# Side-chain changes in a minibinder against an Oligoflexus c-type cytochrome

The binder covered a largely helical surface of a c-type cytochrome from Oligoflexus, where leucine, methionine and proline side chains lay among charged and polar ones. The target sequence may represent one domain of the protein.

Target: MKFFRVGFHSISLAALLASGNALSQDNGRGERTYKLCTYCHGEQGEGRQDLAAPAIAGLPEWYLKAQLTKFYEGVRGTHPRDLGGMRMRPMAKSLFTNQNDIEAVSKFVAALPRPKLEPTVKGRPIKGQTAYQVCISCHGENGQGNQALNAPPLAGSSDWYLLSQLHNFKAGIRAGDPAKDPTGATMRPMAALLSPESMLDVVSYINVLNQKQQQPKQ

Starting 63-residue binder: SQEELDKLKAELDKLDEEHLKTLSEHGDDMSDDELFEVKKEFKKSYAKVFKKYEKVNNKIYGQ

Here is the predicted structure of the unmutated complex.
């Protein structure tokens, strides 16, 4: 009857402390994964033009997941003229080895507030509004996008990135093979209709749409 | 030259392949911290070769 007080109480406490991390891991996985992205996309997803890293904060989760998948599969980021995409692709390939990380980071970034973006593209917004009329059926009158048509929002995106992507679609640098990128290939005939000057104009109009959405009180 | 660009592209592709192989063979046995460090080291190695690729690409295409 003298052996029941030896040391058993100290073992039980140490074992129970290890179980407390499960909730923090689930809540923190997207944010932790995003730390790999911050040098290029910024702490708040605001992007960095000098690194060709667009603003991504507040983009829809479905679009973020779709683009990460395209980068992983080599649908995007393999063309020798796509330097920004080639910089992005290794990050997407790292995320694919754990599908939960792709979903977690996409959800985290989609929940970030939209950044305040200053216009950098200079065009003629009135001419751009006319050119934008053909975009409305897929991207919406306010550039809000349409998931059912695989059309991402345009308002809330970096203007220099939109311009570069219009050029890449037209040149076949993006979605050059419709068998590999059927949803992206829809943009190629639309981009082909735009002259370089019309691209500046339409992106300048999208900046007007974006500025209106960034103004909580007009 | 185009030959130099192709060699650098092949080096980038090899870094990608080796990284994915490491993750597929050992990734499930790594902690989150170990995975983060492996991904961070891969990003660093890739960026070093990519900087050379970018310089040659810009000379050829004028970007």
């Amino acid at each position: 009857m003298k052996f029941f007080r030896v040391g058993f109480h100290s073992i039980s406490l140490a074992a129970l402390l290890a179980s407390g991390n499960a909730l923090s891991q689930d809540n923190g996985r997207g944010e932790r994964t995003y730390k790999l992205c911050t040098y290029c996309h910024g702490e708040q997803g605001e992007g960095r033009q000098d690194l060709a890293a667009p603003a991504i904060a507040g983009l829809p989760e479905w679009y973020l997941k779709a683009q990460l998948t395209k980068f992983y599969e080599g649908v995007r980021g393999t063309h020798p003229r796509d330097l920004g995409g080639m910089r992005m692709r290794p990050m997407a390939k790292s995320l694919f080895t754990n599908q939960n990380d792709i979903e977690a980071v996409s959800k985290f970034v989609a929940a970030l507030p939209r950044p305040k973006l200053e216009p950098t593209v200079k065009g003629r917004p009135i001419k751009g509004q006319t050119a934008y009329q053909v975009c409305i059926s897929c991207h919406g009158e306010n550039g809000q996008g349409n998931q059912a048509l695989n059309a991402p929002p345009l308002a809330g995106s970096s203007d220099w990135y939109l311009l570069s992507q219009l050029h890449n679609f037209k040149a076949g640098i993006r979605a050059g093979d419709p068998a590999k990128d059927p949803t992206g290939a829809t943009m190629r005939p639309m981009a082909a209709l735009l002259s370089p000057e019309s691209m500046l104009d339409v992106v300048s109009y999208i900046n007007v749409l974006n500025q209106k959405q960034q103004q909580p009180k007009q | 030259s185009q030959e130099e660009l192709d060699k650098l592209k092949a080096e980038l592709d090899k870094l990608d392949e080796e990284h994915l192989k490491t993750l597929s063979e050992h990734g499930d046995d790594m902690s989150d911290d170990e995975l983060f460090e492996v991904k961070k080291e891969f990003k660093k190695s890739y960026a070093k070769v990519f900087k050379k690729y970018e310089k040659v690409n810009n000379k050829i295409y004028g970007q």

The binder's second helix ran from target Arg29 and Leu36, past Met91 and Pro90, to Leu83 and Pro80. Its first helix met target Met86, Lys93, Ser94 and Thr97. All structures and binding outcomes here were computed, not measured. Each candidate was made from and compared with the baseline, the best design up to that point.

## Leu23Trp, Phe50Tyr and Tyr61Leu

Tryptophan in place of Leu23, tyrosine in place of Phe50 and leucine in place of Tyr61 were predicted to weaken binding greatly. The original residues had rested on target Thr97, the Leu83/Met86/Arg87 patch and Arg81, respectively. The candidate had no reliable pose, so no single change could be blamed, and the baseline stayed.

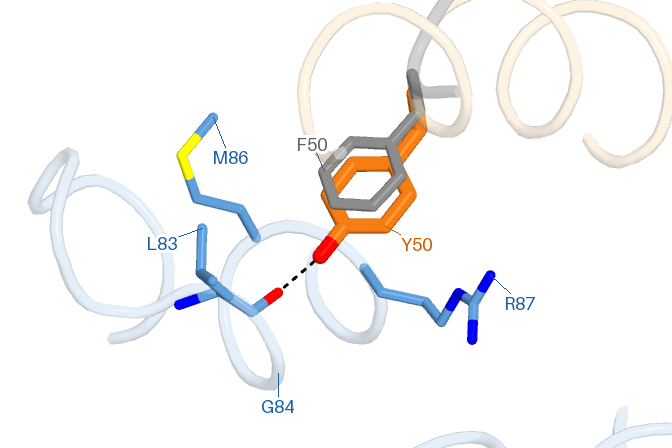
Tyrosine (orange) in place of Phe50 (gray), with target Leu83, Gly84, Met86 and Arg87 (blue). The close-ups each come from a single predicted structure, whose polar contacts are dashed; the text counts only contacts that most of the models share.

## Lys39Arg and Asn58Arg

Relative to the baseline, arginine in place of both Lys39 and Asn58 strongly favored predicted complex formation. Arg39 kept the lysine's contacts, including a salt bridge to target Asp101, while adding packing on Leu95 and hydrogen bonds to Thr97 and the Ser94 backbone. Arginine's broad guanidinium group plausibly suited this cluster of acceptors. Arg58 lay against target Leu83, which asparagine had only grazed. Both changes entered the baseline, their separate contributions unknown.

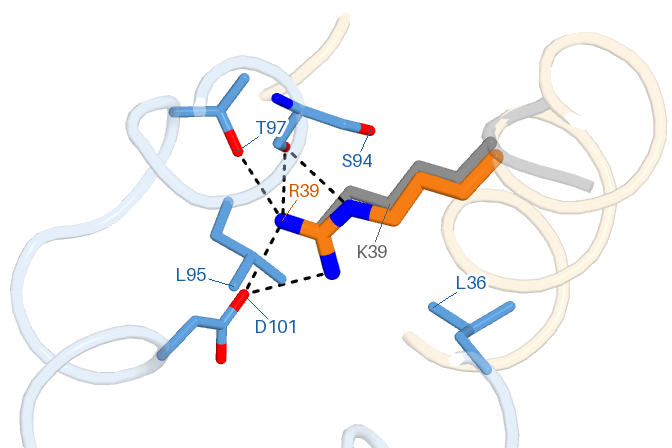
Arginine in place of Lys39, with target Leu36, Ser94, Leu95, Thr97 and Asp101.

## Lys7Ala, Phe50Leu and Glu54Gln

Alanine in place of Lys7, leucine in place of Phe50 and glutamine in place of Glu54 rendered the binder far less potent in prediction. No dependable pose emerged. Lys7 had made no steady contact, but neutral glutamine could not reproduce Glu54's salt bridge with target Arg87, a possible cost. The baseline stood.

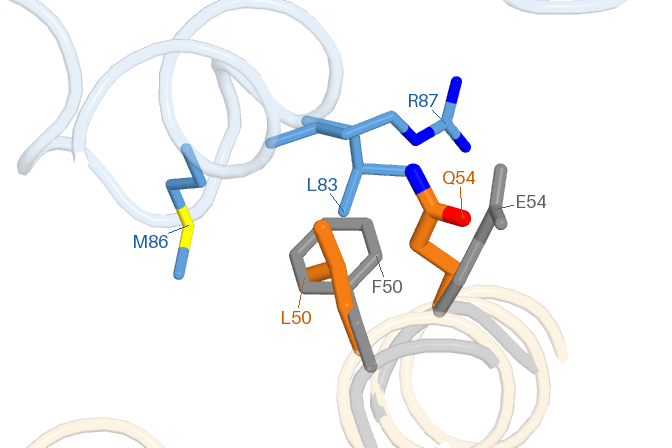
Leucine in place of Phe50 and glutamine in place of Glu54, overlaid on the earlier pose with target Leu83, Met86 and Arg87.

## Glu54Leu and Tyr61Ile

Predicted affinity with leucine in place of Glu54 and isoleucine in place of Tyr61 turned out much lower. The candidate, whose placement was uncertain, lacked both the charge facing target Arg87 and the ring lying on Pro80 and Arg81. Neither change was kept.

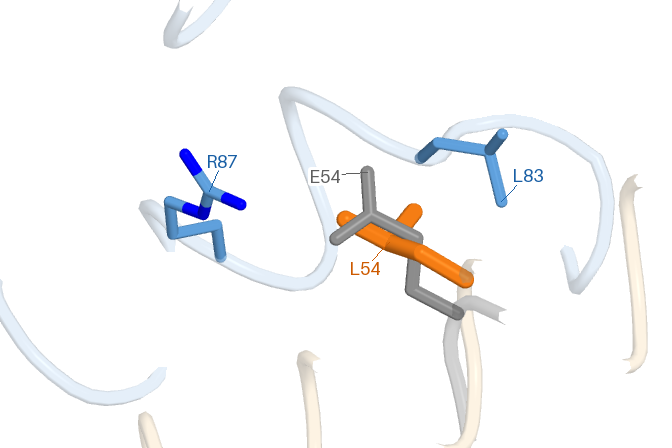
Leucine in place of Glu54, with target Leu83 and Arg87.

## Leu20Arg, Phe36His and Tyr46Thr

Arginine in place of Leu20, histidine in place of Phe36 and threonine in place of Tyr46 were expected to weaken binding sharply, and were dropped. No trustworthy pose remained to explain this. Arginine may have been repelled by target Lys93, and histidine offered less hydrophobic surface for Lys35 and Leu36. Tyr46 had covered target Pro90.

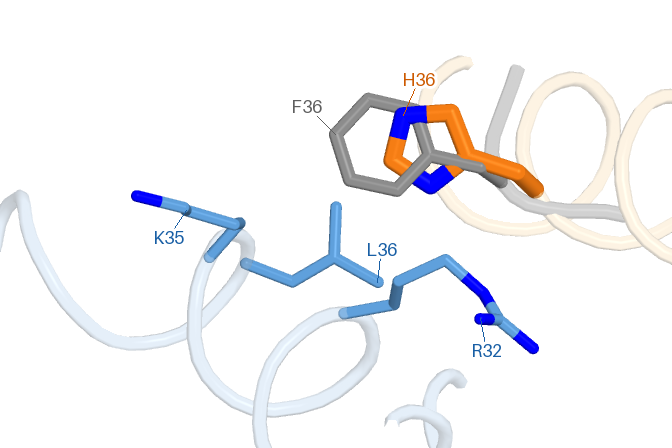
Histidine in place of Phe36, with target Arg32, Lys35 and Leu36.

## Asp32Asn, Phe50Asn and Tyr53Trp

Asparagine in place of both Asp32 and Phe50, with tryptophan in place of Tyr53, strongly disfavored the modelled complex. Asp32 had paired with target Arg29, while both rings had shared target Leu83 and Met86. Altering the rings together may have spoiled that fit, although no credible pose was available to show it. The baseline remained.

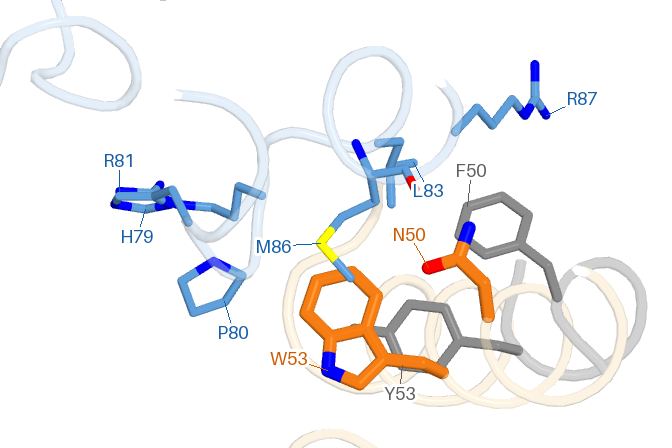
Tryptophan in place of Tyr53 and asparagine in place of Phe50, with target His79, Pro80, Arg81, Leu83, Met86 and Arg87.

## Leu23Val, Glu54Asp and Tyr61Arg

Valine in place of Leu23, aspartate in place of Glu54 and arginine in place of Tyr61 made predicted binding far weaker, and were discarded. Valine kept target Thr97 but lost Ser94. Aspartate, presumably too short, missed target Arg87, and Arg61 left Pro80 and Arg81. Binder Asn57 and Arg58 also lost contacts, suggesting that this end of the helix had loosened.

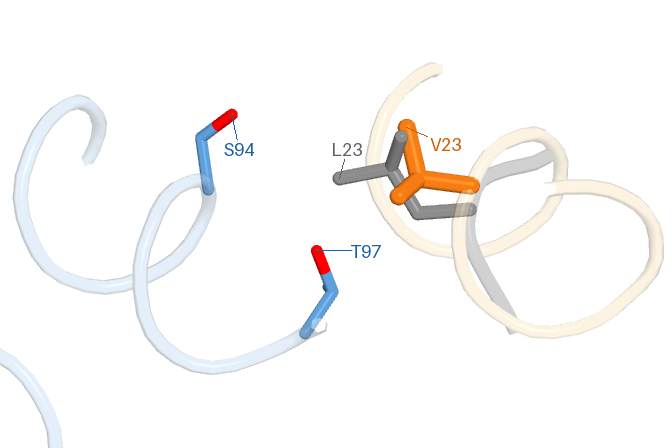
Valine in place of Leu23, with target Ser94 and Thr97.

## Phe36Val, Tyr46Ile and Glu54Ile

Computed affinity with valine in place of Phe36 and isoleucine in place of both Tyr46 and Glu54 fell steeply, leaving the baseline in place. The candidate could not be positioned with confidence. The rings on target Leu36 and Pro90 and the partner of Arg87 had given way to beta-branched residues, which reach less far and favor helices only modestly.

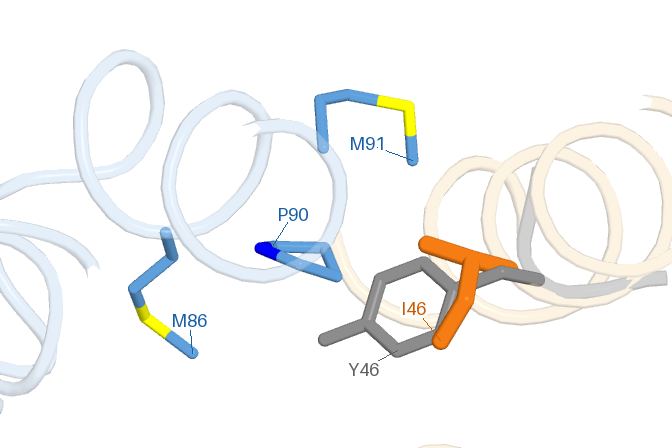
Isoleucine in place of Tyr46, overlaid on the earlier pose with target Met86, Pro90 and Met91.

## Lys9Leu and Leu35Ile

Leucine in place of Lys9 and isoleucine in place of Leu35 were predicted to weaken binding severely, and were not retained. Lys9 had leaned on target Met86, and Leu35 had only brushed Thr97 and Asp101. These modest contacts did not explain why no reliable pose survived.

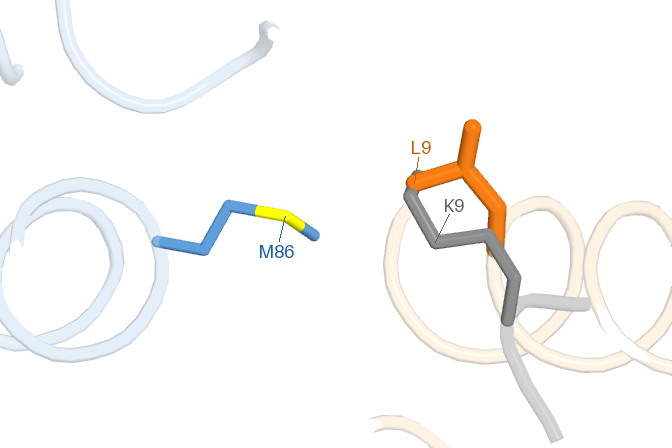
Leucine in place of Lys9, with target Met86.

## Arg39Lys and Asn57Tyr

Lysine in place of Arg39 and tyrosine in place of Asn57 heavily disfavored predicted complex formation. Lysine held only target Ser94, giving up Leu36, Leu95, Thr97 and Asp101. Tyr57 hydrogen-bonded to the target backbone at Arg81 instead of Pro80. New contacts elsewhere, including binder Asp16 with target Arg89, apparently did not compensate. The baseline kept Arg39 and Asn57.

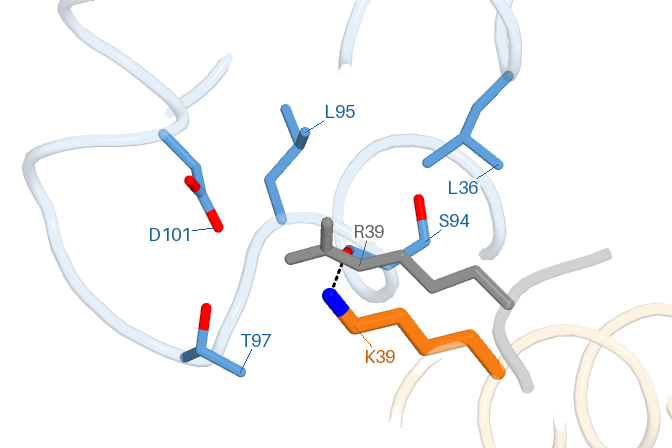
Lysine in place of Arg39, with target Leu36, Ser94, Leu95, Thr97 and Asp101.

## Lys43Tyr, Phe50Ser and Tyr61His

Tyrosine in place of Lys43, serine in place of Phe50 and histidine in place of Tyr61 left predicted potency about the same. Tyr43 lay across target Leu36, Met91 and Ser94, its backbone hydrogen bond going to Met91 instead of Leu36. This may have offset Ser50 scarcely reaching the target and His61 making no steady contact. Neither original ring was therefore indispensable, but the baseline was retained.

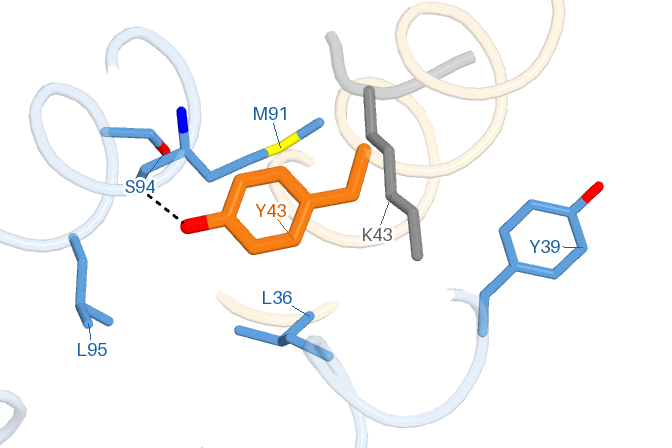
Tyrosine in place of Lys43, with target Leu36, Tyr39, Met91, Ser94 and Leu95.

## Lys9Ile, Leu20Gln and Leu35Asn

Modelled affinity with isoleucine in place of Lys9, glutamine in place of Leu20 and asparagine in place of Leu35 came out far lower. Polar replacements might have disturbed Leu20's contact with target Lys93, or the binder's own fold, but the pose was too uncertain to tell. None was adopted.

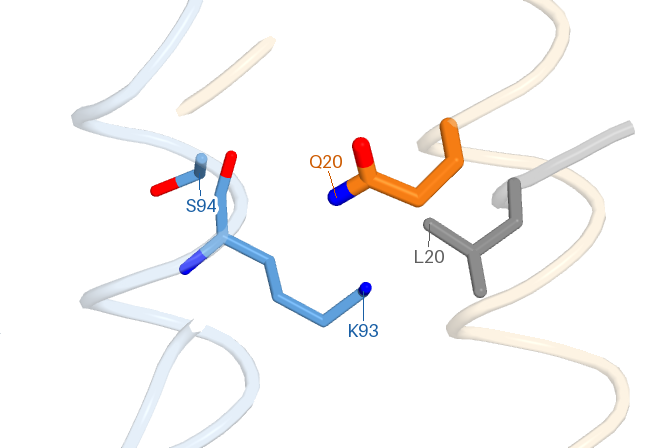
Glutamine in place of Leu20, with target Lys93 and Ser94.

## Lys9Glu and Lys40Leu

Glutamate in place of Lys9 and leucine in place of Lys40 were predicted to strengthen binding. Leu40 settled against target Leu36, which lysine had hardly reached, while Glu9 gave up the contact with Met86. Better hydrophobic packing and less positive charge facing a basic surface were both plausible causes. The pair joined the baseline.

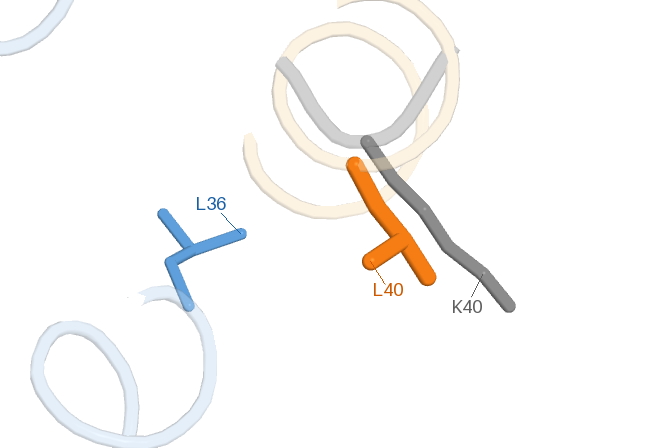
Leucine in place of Lys40, with target Leu36.

## Asp16Leu, Leu23Ile and Lys43Met

Leucine in place of Asp16, isoleucine in place of Leu23 and methionine in place of Lys43 favored the computed complex. Leu16 traded a salt bridge with target Lys93 for packing against Lys93 and Pro90. Met43 covered target Leu36, Tyr39 and Met91, where lysine had touched only Met91. Ile23 merely skimmed target Ser94 and Thr97, so the gain probably came from the added nonpolar contact at 16 and 43. All three were carried forward.

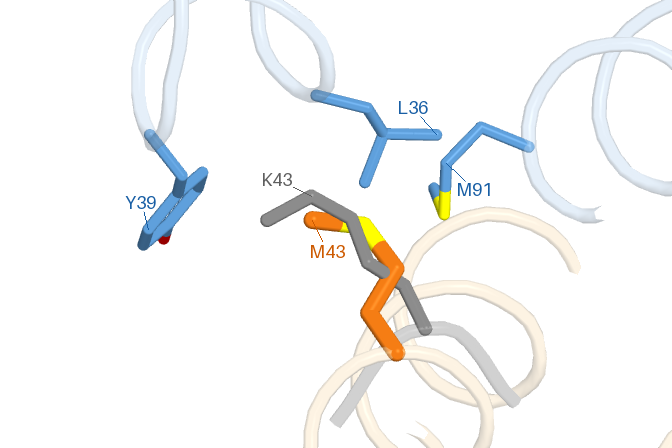
Methionine in place of Lys43, with target Leu36, Tyr39 and Met91.

## His19Ser, Leu20Tyr and Ile23Thr

Serine in place of His19, tyrosine in place of Leu20 and threonine in place of Ile23 rendered the binder less potent in the model. Ser19 lost histidine's hydrogen bond and packing with target Ser94, and Thr23 only grazed Thr97. Tyr20 stayed on target Lys93 and gained a hydrogen bond to Tyr72, seemingly too little in exchange. The baseline held.

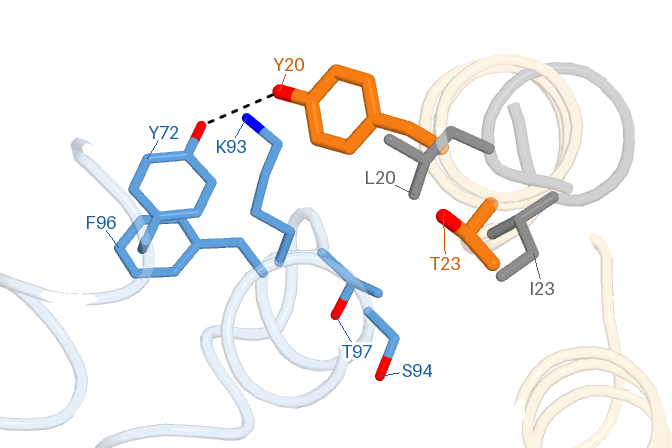
Tyrosine in place of Leu20 and threonine in place of Ile23, with target Tyr72, Lys93, Ser94, Phe96 and Thr97.

## Glu9Gln, Asp32Asn and Tyr46Glu

Predicted affinity with glutamine in place of Glu9, asparagine in place of Asp32 and glutamate in place of Tyr46 was essentially unchanged. Gln9 brushed target Met86, Asn32 stayed against Arg32 without the salt bridge, and Glu46 touched Met91 instead of Pro90. Binder Glu54 also lost its bridge to target Arg87. The contacts did not explain this tolerance, and the baseline was kept.

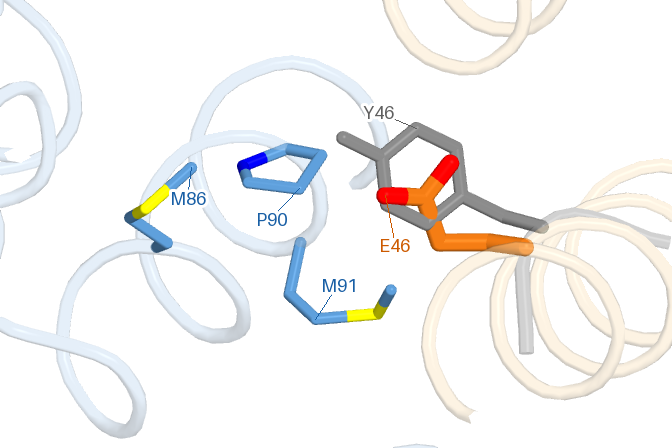
Glutamate in place of Tyr46, with target Met86, Pro90 and Met91.

## The final design and the target's preferences

The best design carried Glu9, Leu16, Ile23, Arg39, Leu40, Met43 and Arg58. It had a confidently modelled interface and far better predicted binding than the start.

Final binder: SQEELDKLEAELDKLLEEHLKTISEHGDDMSDDELFEVRLEFMKSYAKVFKKYEKVNRKIYGQ

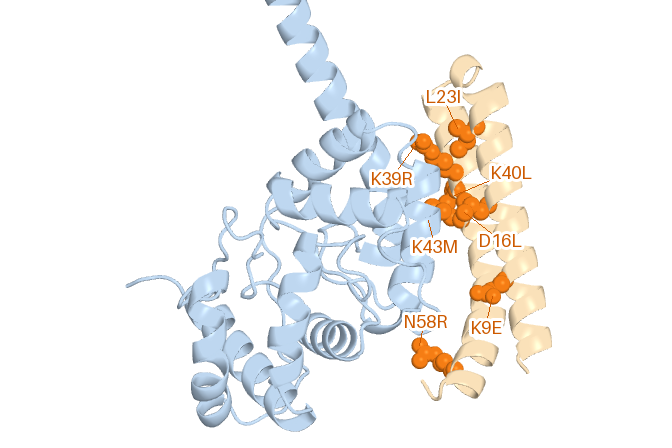
The final complex, with the target pale blue, the binder pale orange and the changed side chains as orange spheres.

The predictions favored a hydrophobic center, with binder Phe36, Leu40 and Met43 around target Leu36, and Leu16, Leu20 and Phe42 along Pro90, Lys93 and Ser94. They also favored Arg39 hydrogen-bonding to the target backbone at Ser94 and Leu95, although its Asp101 bridge was absent from the final model, and His19 bonding to Ser94. At the far end, binder Tyr53, Asn57 and Arg58 gathered on target Leu83, with Glu54 opposite Arg87. The binder's rings at 46, 50 and 61 contributed packing but were replaceable in some combinations.

Because changes came in groups, these preferences remained inferences. The predictions argued against replacing Leu20, Phe36 or Glu54, shortening His19, placing leucine or isoleucine at binder position 9, or returning lysine to the nonpolar patch at binder positions 40 and 43.